# Editing a minibinder against a molybdopterin-binding oxidoreductase

The target is an oxidoreductase molybdopterin-binding domain-containing protein from Gammaproteobacteria.

Target sequence: MRSAYIPGLASGLLMLSLFFGAQAAELRPSDASPSSDTTPVLTIRDHGERQRLSLADIEAAGLYESRFRHFEGPEGRFLGVRLTSLLDEHDISGFQRVRLVAEDGYTVFLNPDELRQKAYLLVTRLDGEPIPRDAFGPLMLVVPEDAEAVMDGHPSMTQWIWGIVELQAL

Starting binder sequence: DIELKLKRARALVRMLDMALTYMEQNPDVSQEYRDYVASLKEIIQGFLENLSENYGEMTGEQKEEYEELLDDFQELAARAAQL

Modelled complex:
Amino acid sequence: MRSAYIPGLASGLLMLSLFFGAQAAELRPSDASPSSDTTPVLTIRDHGERQRLSLADIEAAGLYESRFRHFEGPEGRFLGVRLTSLLDEHDISGFQRVRLVAEDGYTVFLNPDELRQKAYLLVTRLDGEPIPRDAFGPLMLVVPEDAEAVMDGHPSMTQWIWGIVELQAL
Amino acid sequence: DIELKLKRARALVRMLDMALTYMEQNPDVSQEYRDYVASLKEIIQGFLENLSENYGEMTGEQKEEYEELLDDFQELAARAAQL
């Protein structure tokens, strides 16, 4: 079943990185007030332990924002926390990978090297408002520096999971 | 929930189509791989069209079977697009 052809040999990534240095969406600290919403939206699992986090719990890790257009359509100011900061705040370390699971079962795995090499943003709000579950909510994962490459069809877009309800450290 | 799974599967078809456009502009990607991704996109697309036309007439067992196939297609599409 599994094709053995590995995409990593394509030179297109190299060409795009040279082209997009000045066009990458900027990720910057946000002066938005952290959410006071205590309704649980994310389940975190680590070493058999389970936590339920609200938007208030998530945003306490430190807010960042970036302005871009998502390839699925949403456009505006994406507000969230660095995934690494969230993990640090909750003493989640020593994992070989993080598993993110959407409400529909879609699943993404990220390893520590990927998390160190790029800014993965766990999005909690768009244009200041929580993301409705019947759209792309409650949470989205994006990589603002890759926003234009992803709009052009770069395969890393499959890491941009939306509808996230669970995170597991493995 | 089948409606959420269908929404995701449709998004994955769009992602495969976008990836094909990207790969056509990248000379290092083999034709065999491009053909594989194109074939996968067409298969998923045809499956979704058939499902949307017939889902209301399916038995509970048939619906469960289709949901399992949707999960399989989600995995295959995600892996194919990541290269």

All structures and binding effects here are computed predictions, not measurements.

## Design 1: K7Y, R14H and L76N

One would expect this variant to bind far more weakly than the starting binder, which serves as the reference. In the reference, binder Lys7 hydrogen-bonds to the backbone of target Ala135, and binder Arg14 forms a salt bridge with target Glu72. Removing both positive charges may undo these links, although the variant cannot be placed reliably.

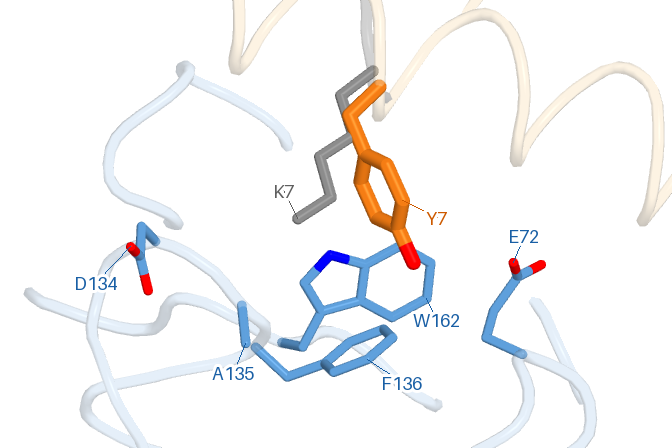
K7Y near target Asp134, Ala135 and Trp162, with the old side chain gray, the new one orange and target residues blue. Here and below, any dashes link polar atoms that lie close in one sampled model; the text goes by what most predictions agree on, which may be fewer bonds.

## Design 2: R8Y, Y22H and N26H

Swapping in these residues is predicted to leave a much weaker binder, with an uncertain pose. Binder Arg8 ordinarily pairs with target Asp104, packs against Tyr106 and Trp162, and hydrogen-bonds to the Trp162 backbone. Tyrosine cannot supply that salt bridge. Y22H also shrinks the ring lying along target Asp152 to Pro155.

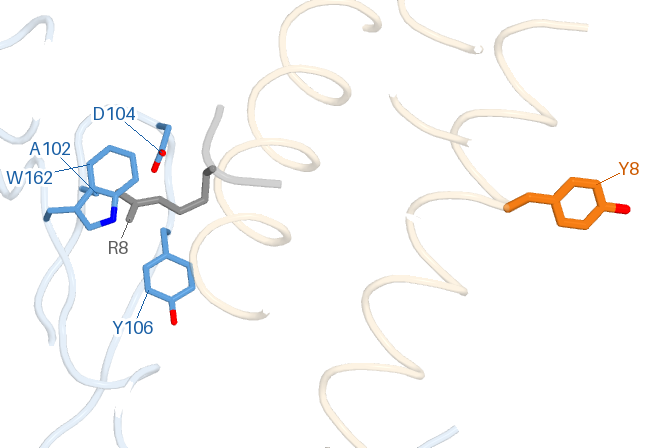
R8Y overlaid on the reference pose, near target Asp104, Tyr106 and Trp162.

## Design 3: K7I and L76I

K7I with L76I greatly weakens predicted binding, and no dependable pose emerges. Isoleucine's side chain cannot donate a hydrogen bond to target Ala135, a plausible cause. Binder Leu76 has no lasting target contact, but a β-branched replacement could unsettle its helix.

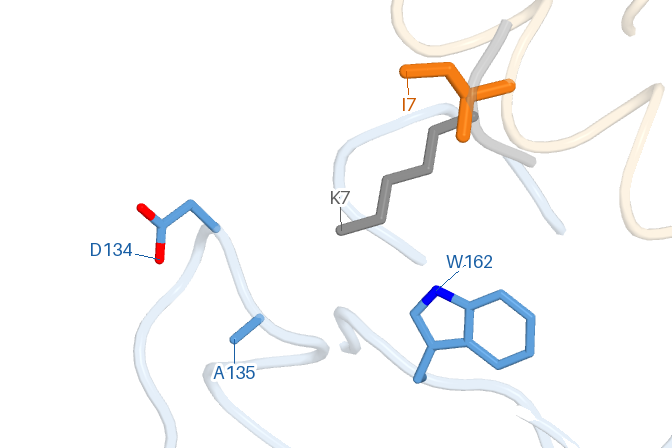
K7I beside target Asp134, Ala135 and Trp162.

## Design 4: R8P and R14Q

Modeling suggests that the binder loses much of its affinity upon these edits. The pose is unresolved, but neither new residue can form a salt bridge with target Asp104 or Glu72. Proline may also distort the binder's first helix.

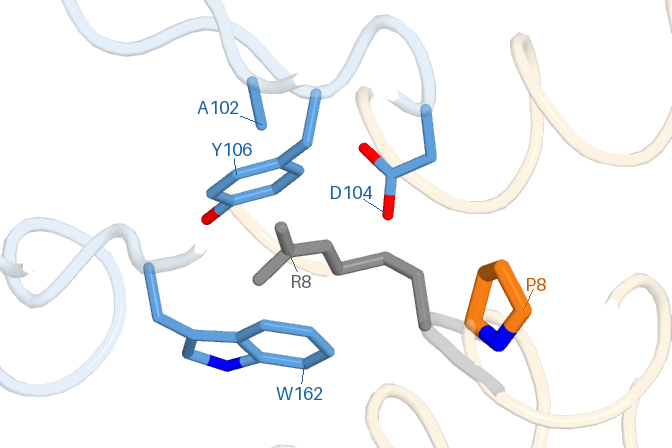
R8P overlaid on the reference pose, near target Asp104, Tyr106 and Trp162.

## Design 5: R14L, M15V and Y36N

Next to the reference, this variant is predicted to bind far worse, with no clear placement. Binder Leu14 offers no charge to target Glu72, and Val15 probably lacks methionine's reach toward target Phe71 and Met157. Binder Tyr36 has no consistent target contact to lose.

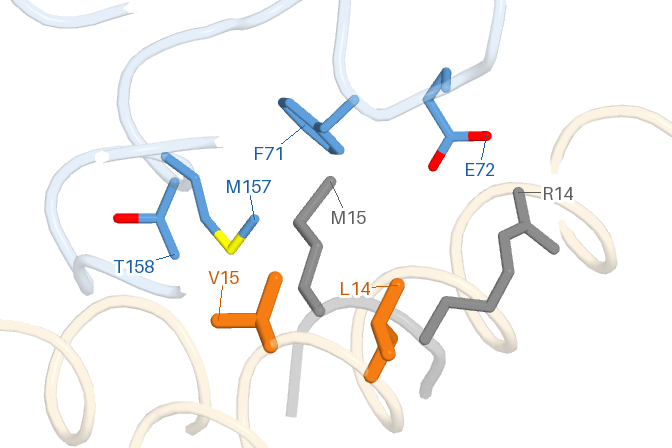
M15V and R14L near target Phe71, Glu72 and Met157.

## Design 6: K7R and L12F

This variant's predicted affinity increases greatly, and it becomes the reference. Binder Arg7 rests against target Ala135 and hydrogen-bonds to the backbones of both Asp134 and Ala135, where lysine bonds only to the latter. Its guanidinium group is well suited to spanning neighboring carbonyls. Binder Phe12 keeps leucine's contact with target Tyr106, now with an aromatic ring.

The pose also shifts. Binder Tyr66 bonds to the backbone of target Asp104, and binder Leu70 meets target Gly105 and Tyr106, while binder Ala78 leaves Tyr106. Neither edit can be credited alone.

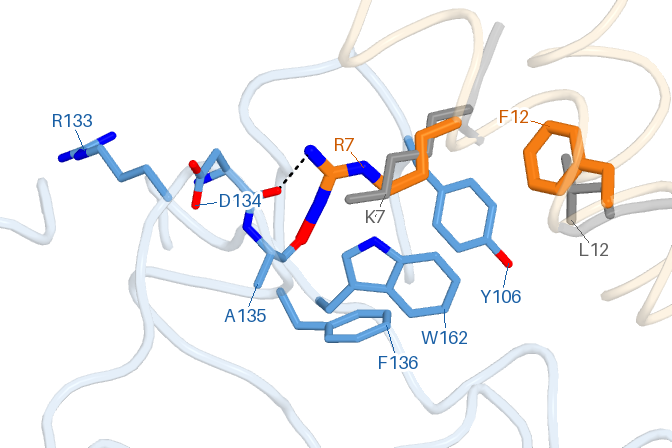
K7R and L12F with target Tyr106, Asp134 and Ala135.

## Design 7: A19G, Y66T and L83Y

One would expect this variant to bind far more weakly than the reference. Binder Ala19 only grazes target Gly153 and Met157, but glycine may loosen its helix, and the shorter Thr66 may not reach target Asp104. Without a reliable pose, both explanations are tentative.

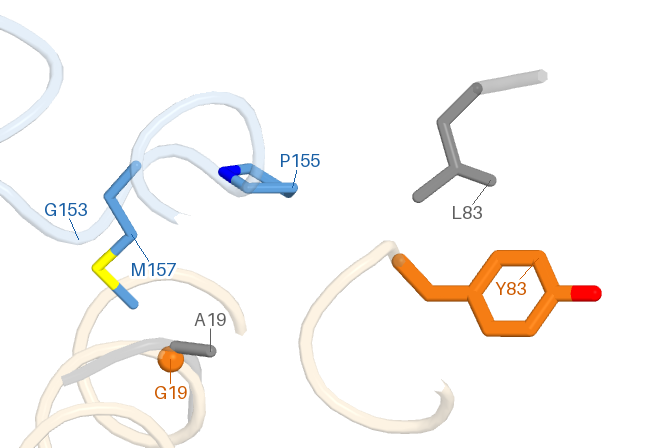
A19G and L83Y near target Gly153, Pro155 and Met157.

## Design 8: R8K, F12Y and M15I

These edits are predicted to leave a much weaker binder. It sits differently: binder Lys8 gives up arginine's salt bridge with target Asp104 and bonds to the Ala135 backbone, while binder Tyr12 hydrogen-bonds to Asp104. Binder Ile15 meets target Tyr106 and Trp162 instead of Phe71 and Met157. The new contacts apparently compensate poorly, conservative though each edit looks.

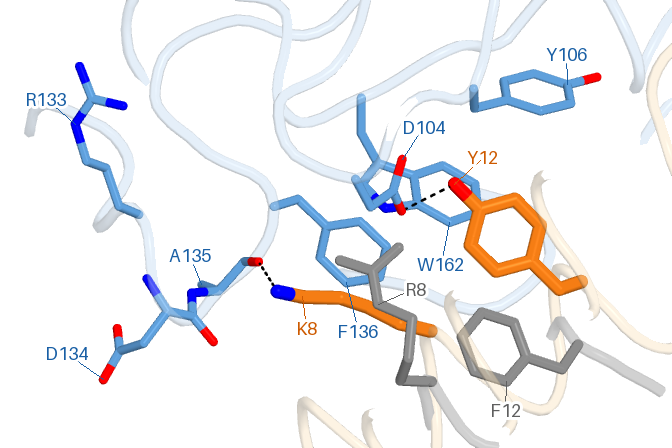
R8K and F12Y near target Asp104, Tyr106 and Ala135, with the old binder overlaid on the new pose.

## Design 9: A11S and Y66Q

A11S with Y66Q sharply weakens modeled binding. Binder Ser11 trades alanine's packing against target Trp162 for a hydrogen bond to Glu72. The pose shifts, binder Gln66 lacks tyrosine's bond to target Asp104, and binder Leu70 and Phe73 leave target Tyr106. The added hydrogen bond may not repay the cost of stripping water from a hydroxyl.

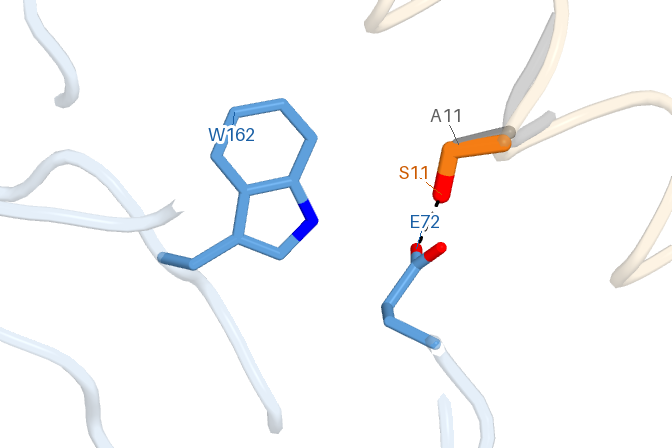
A11S with target Glu72 and Trp162.

## Design 10: R8H and A11S

Modeling suggests a large loss of affinity upon these edits. Binder His8 hydrogen-bonds to target Asp104 but lacks arginine's salt bridge and its bond to the Trp162 backbone. Binder Ser11 again bonds to target Glu72, this time staying against Trp162. Contacts elsewhere are both gained and lost, but weaker anchoring at position 8 plausibly contributes.

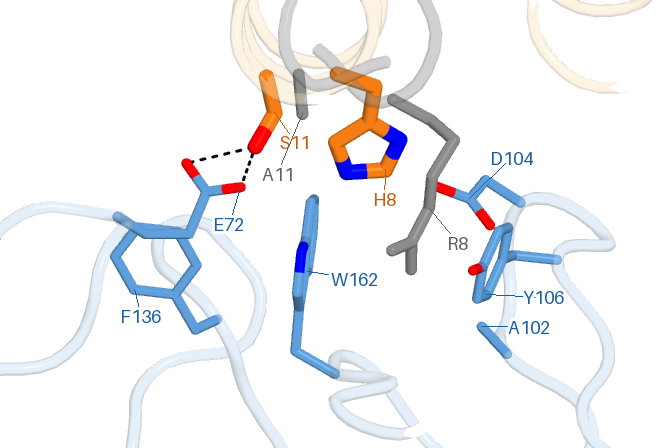
R8H and A11S with target Glu72, Asp104 and Trp162.

## Design 11: L4H, A11D and Y22L

Next to the reference, this variant is expected to bind far worse. Binder Asp11 lies near target Glu72, where like charges probably repel. In the shifted pose, binder Arg7 abandons its backbone bonds to pair with Glu72. Binder His4 bonds to the backbone of target Ala135, replacing leucine's packing against Glu103, and binder Leu22 loses tyrosine's hold on target Gly153 to Pro155.

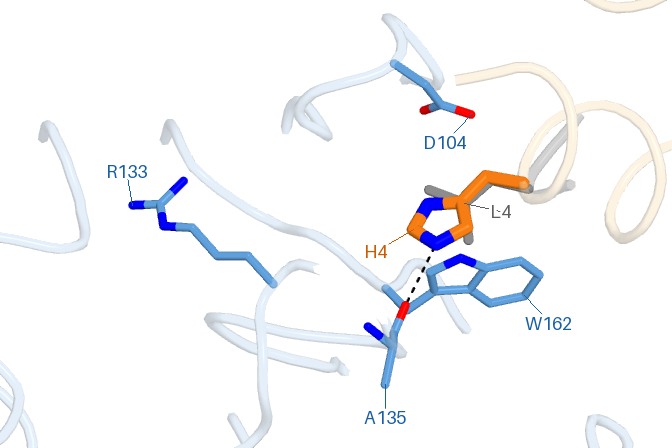
L4H near target Arg133 and Ala135, with the old binder overlaid on the new pose.

## Design 12: K5L, R8K and Q74R

This variant's computed affinity falls steeply, and its placement is uncertain. In the reference, binder Lys5 only brushes target Asp104, as binder Gln74 does target Tyr106 and Thr107. Suspicion therefore falls on R8K, which keeps the charge but loses arginine's broad array of hydrogen-bond donors, though the edit is not isolated.

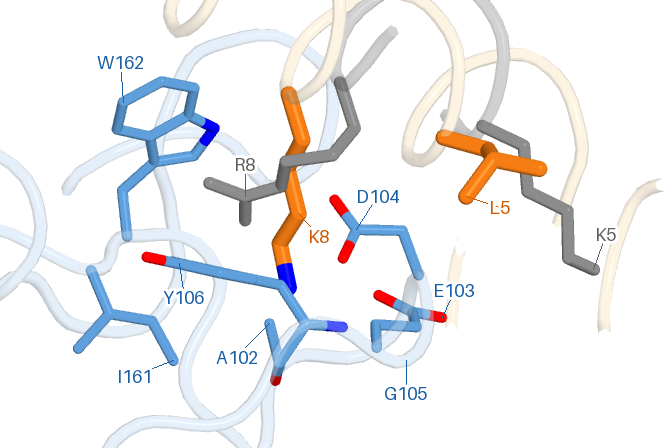
R8K and K5L overlaid on the reference pose, near target Asp104, Tyr106 and Trp162.

## Design 13: K5M, M15V and Q74R

One would expect far weaker binding from this variant than from the reference. No trustworthy pose shows why. Binder Val15 may again fall short of target Phe71 and Met157, but Q74R, shared with design 12, could be harming both designs.

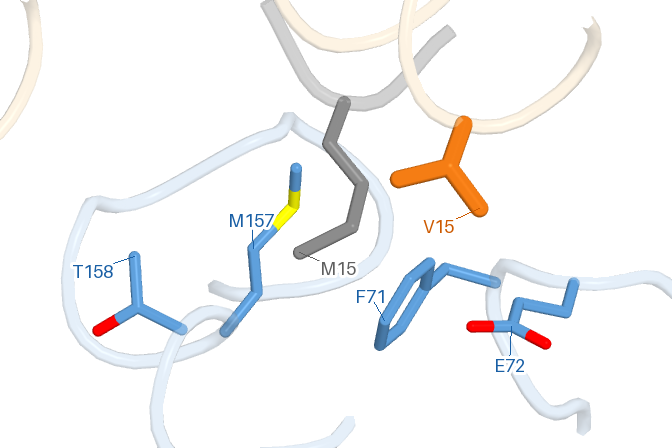
M15V near target Phe71 and Met157.

## Design 14: R7P, A19E and Y22H

Swapping in these residues is predicted to give a far weaker binder with no settled pose. Binder Pro7 cannot donate hydrogen bonds to target Asp134 and Ala135, and it may bend the helix. Near the target's Gly153, binder Glu19 adds a charge and His22 offers a smaller ring.

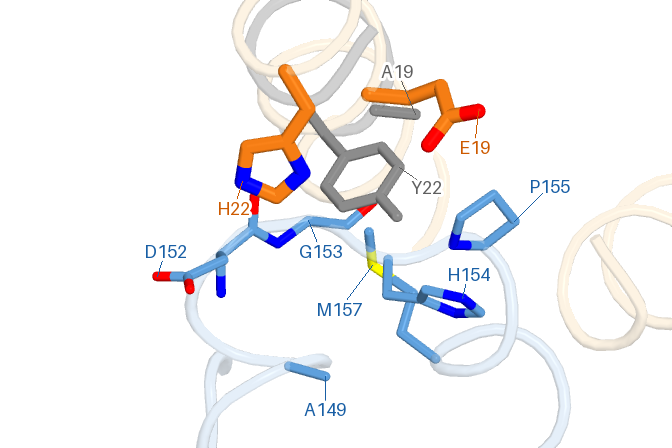
Y22H and A19E overlaid on the reference pose, near target Gly153, His154 and Pro155.

## Design 15: M18K, A81L and L83F

These edits together improve predicted binding, and the design becomes the reference. Binder Lys18 exchanges methionine's packing against target Phe71, Met151, Gly153 and Met157 for a hydrogen bond to the Met151 backbone. Binder Leu81 and Phe83 reach target Thr158 and Pro155, respectively, where their predecessors make no lasting contact. These gains seem to outweigh the losses, which include the links from binder Tyr66 and Leu70 to target Asp104 through Tyr106.

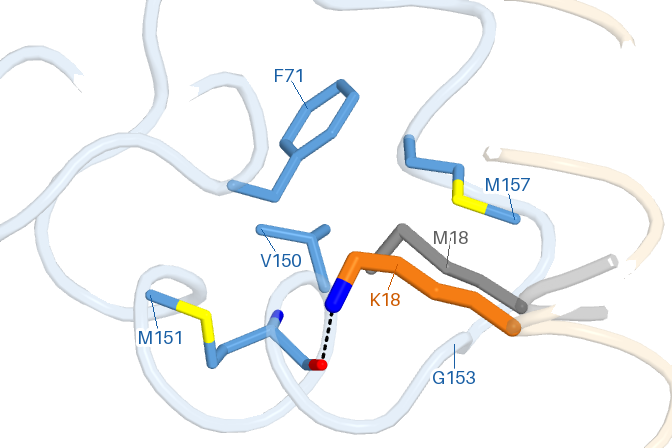
M18K near target Phe71, Met151 and Met157.

## Design 16: A9G and Q74V

Modeling suggests that the binder gains affinity upon these edits, and both enter the reference. Binder Val74 sits against target Tyr106, which glutamine only skims, so a compact nonpolar group seems to suit that ring. Binder position 9 has no regular target contact before or after, leaving glycine's role unexplained.

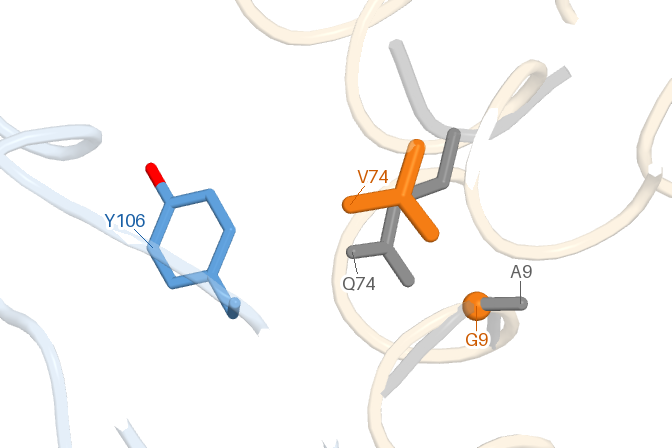
Q74V and A9G with target Tyr106.

## Design 17: A11V, F12Y and L81Q

Next to the reference, this variant is predicted to bind far worse, and its pose is unreliable. Binder Val11 may crowd target Glu72 and Trp162, where alanine fits. Binder Tyr12 adds a hydroxyl to the ring that meets target Tyr106, and binder Gln81 puts a polar group where leucine covers target Met157 and Thr158. Any of these could contribute.

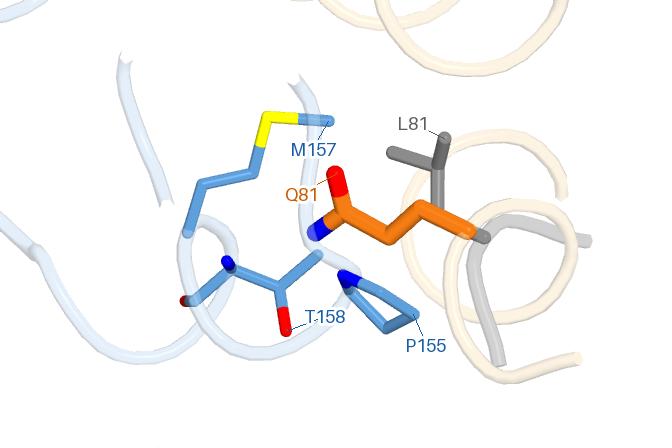
L81Q overlaid on the reference pose, near target Pro155, Met157 and Thr158.

## What the target wants from a binder

Design 16 is the best overall, with far stronger predicted binding than the start and a confidently modeled interface. It carries K7R, A9G, L12F, M18K, Q74V, A81L and L83F.

Final sequence: DIELKLRRGRAFVRMLDKALTYMEQNPDVSQEYRDYVASLKEIIQGFLENLSENYGEMTGEQKEEYEELLDDFVELAARALQF

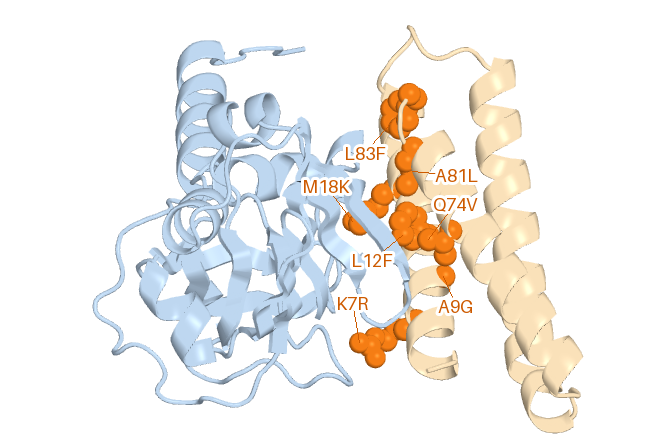
The final complex, with the target pale blue, the binder pale orange and side chains that differ from the start as orange spheres.

The predictions favor an interface carried by the binder's first helix. Its Arg7 bonds to the target backbone at Asp134 and Ala135, while its Arg8 and Arg14 pair with target Asp104 and Glu72. Packing comes from a small Ala11 against target Trp162, an aromatic Phe12 against target Tyr106, a long Met15 against target Phe71 and Met157, and Tyr22 along target Gly153 and His154.

They also favor nonpolar side chains at binder positions 74, 81 and 83, facing target Tyr106, Thr158 and Pro155, and they accommodate binder Lys18 beside the target's Met151 backbone. Because the edits come in groups, each preference is an inference. The modeled results argue against replacing the three arginines, shortening Met15, making position 11 larger or polar, or putting proline in the first helix.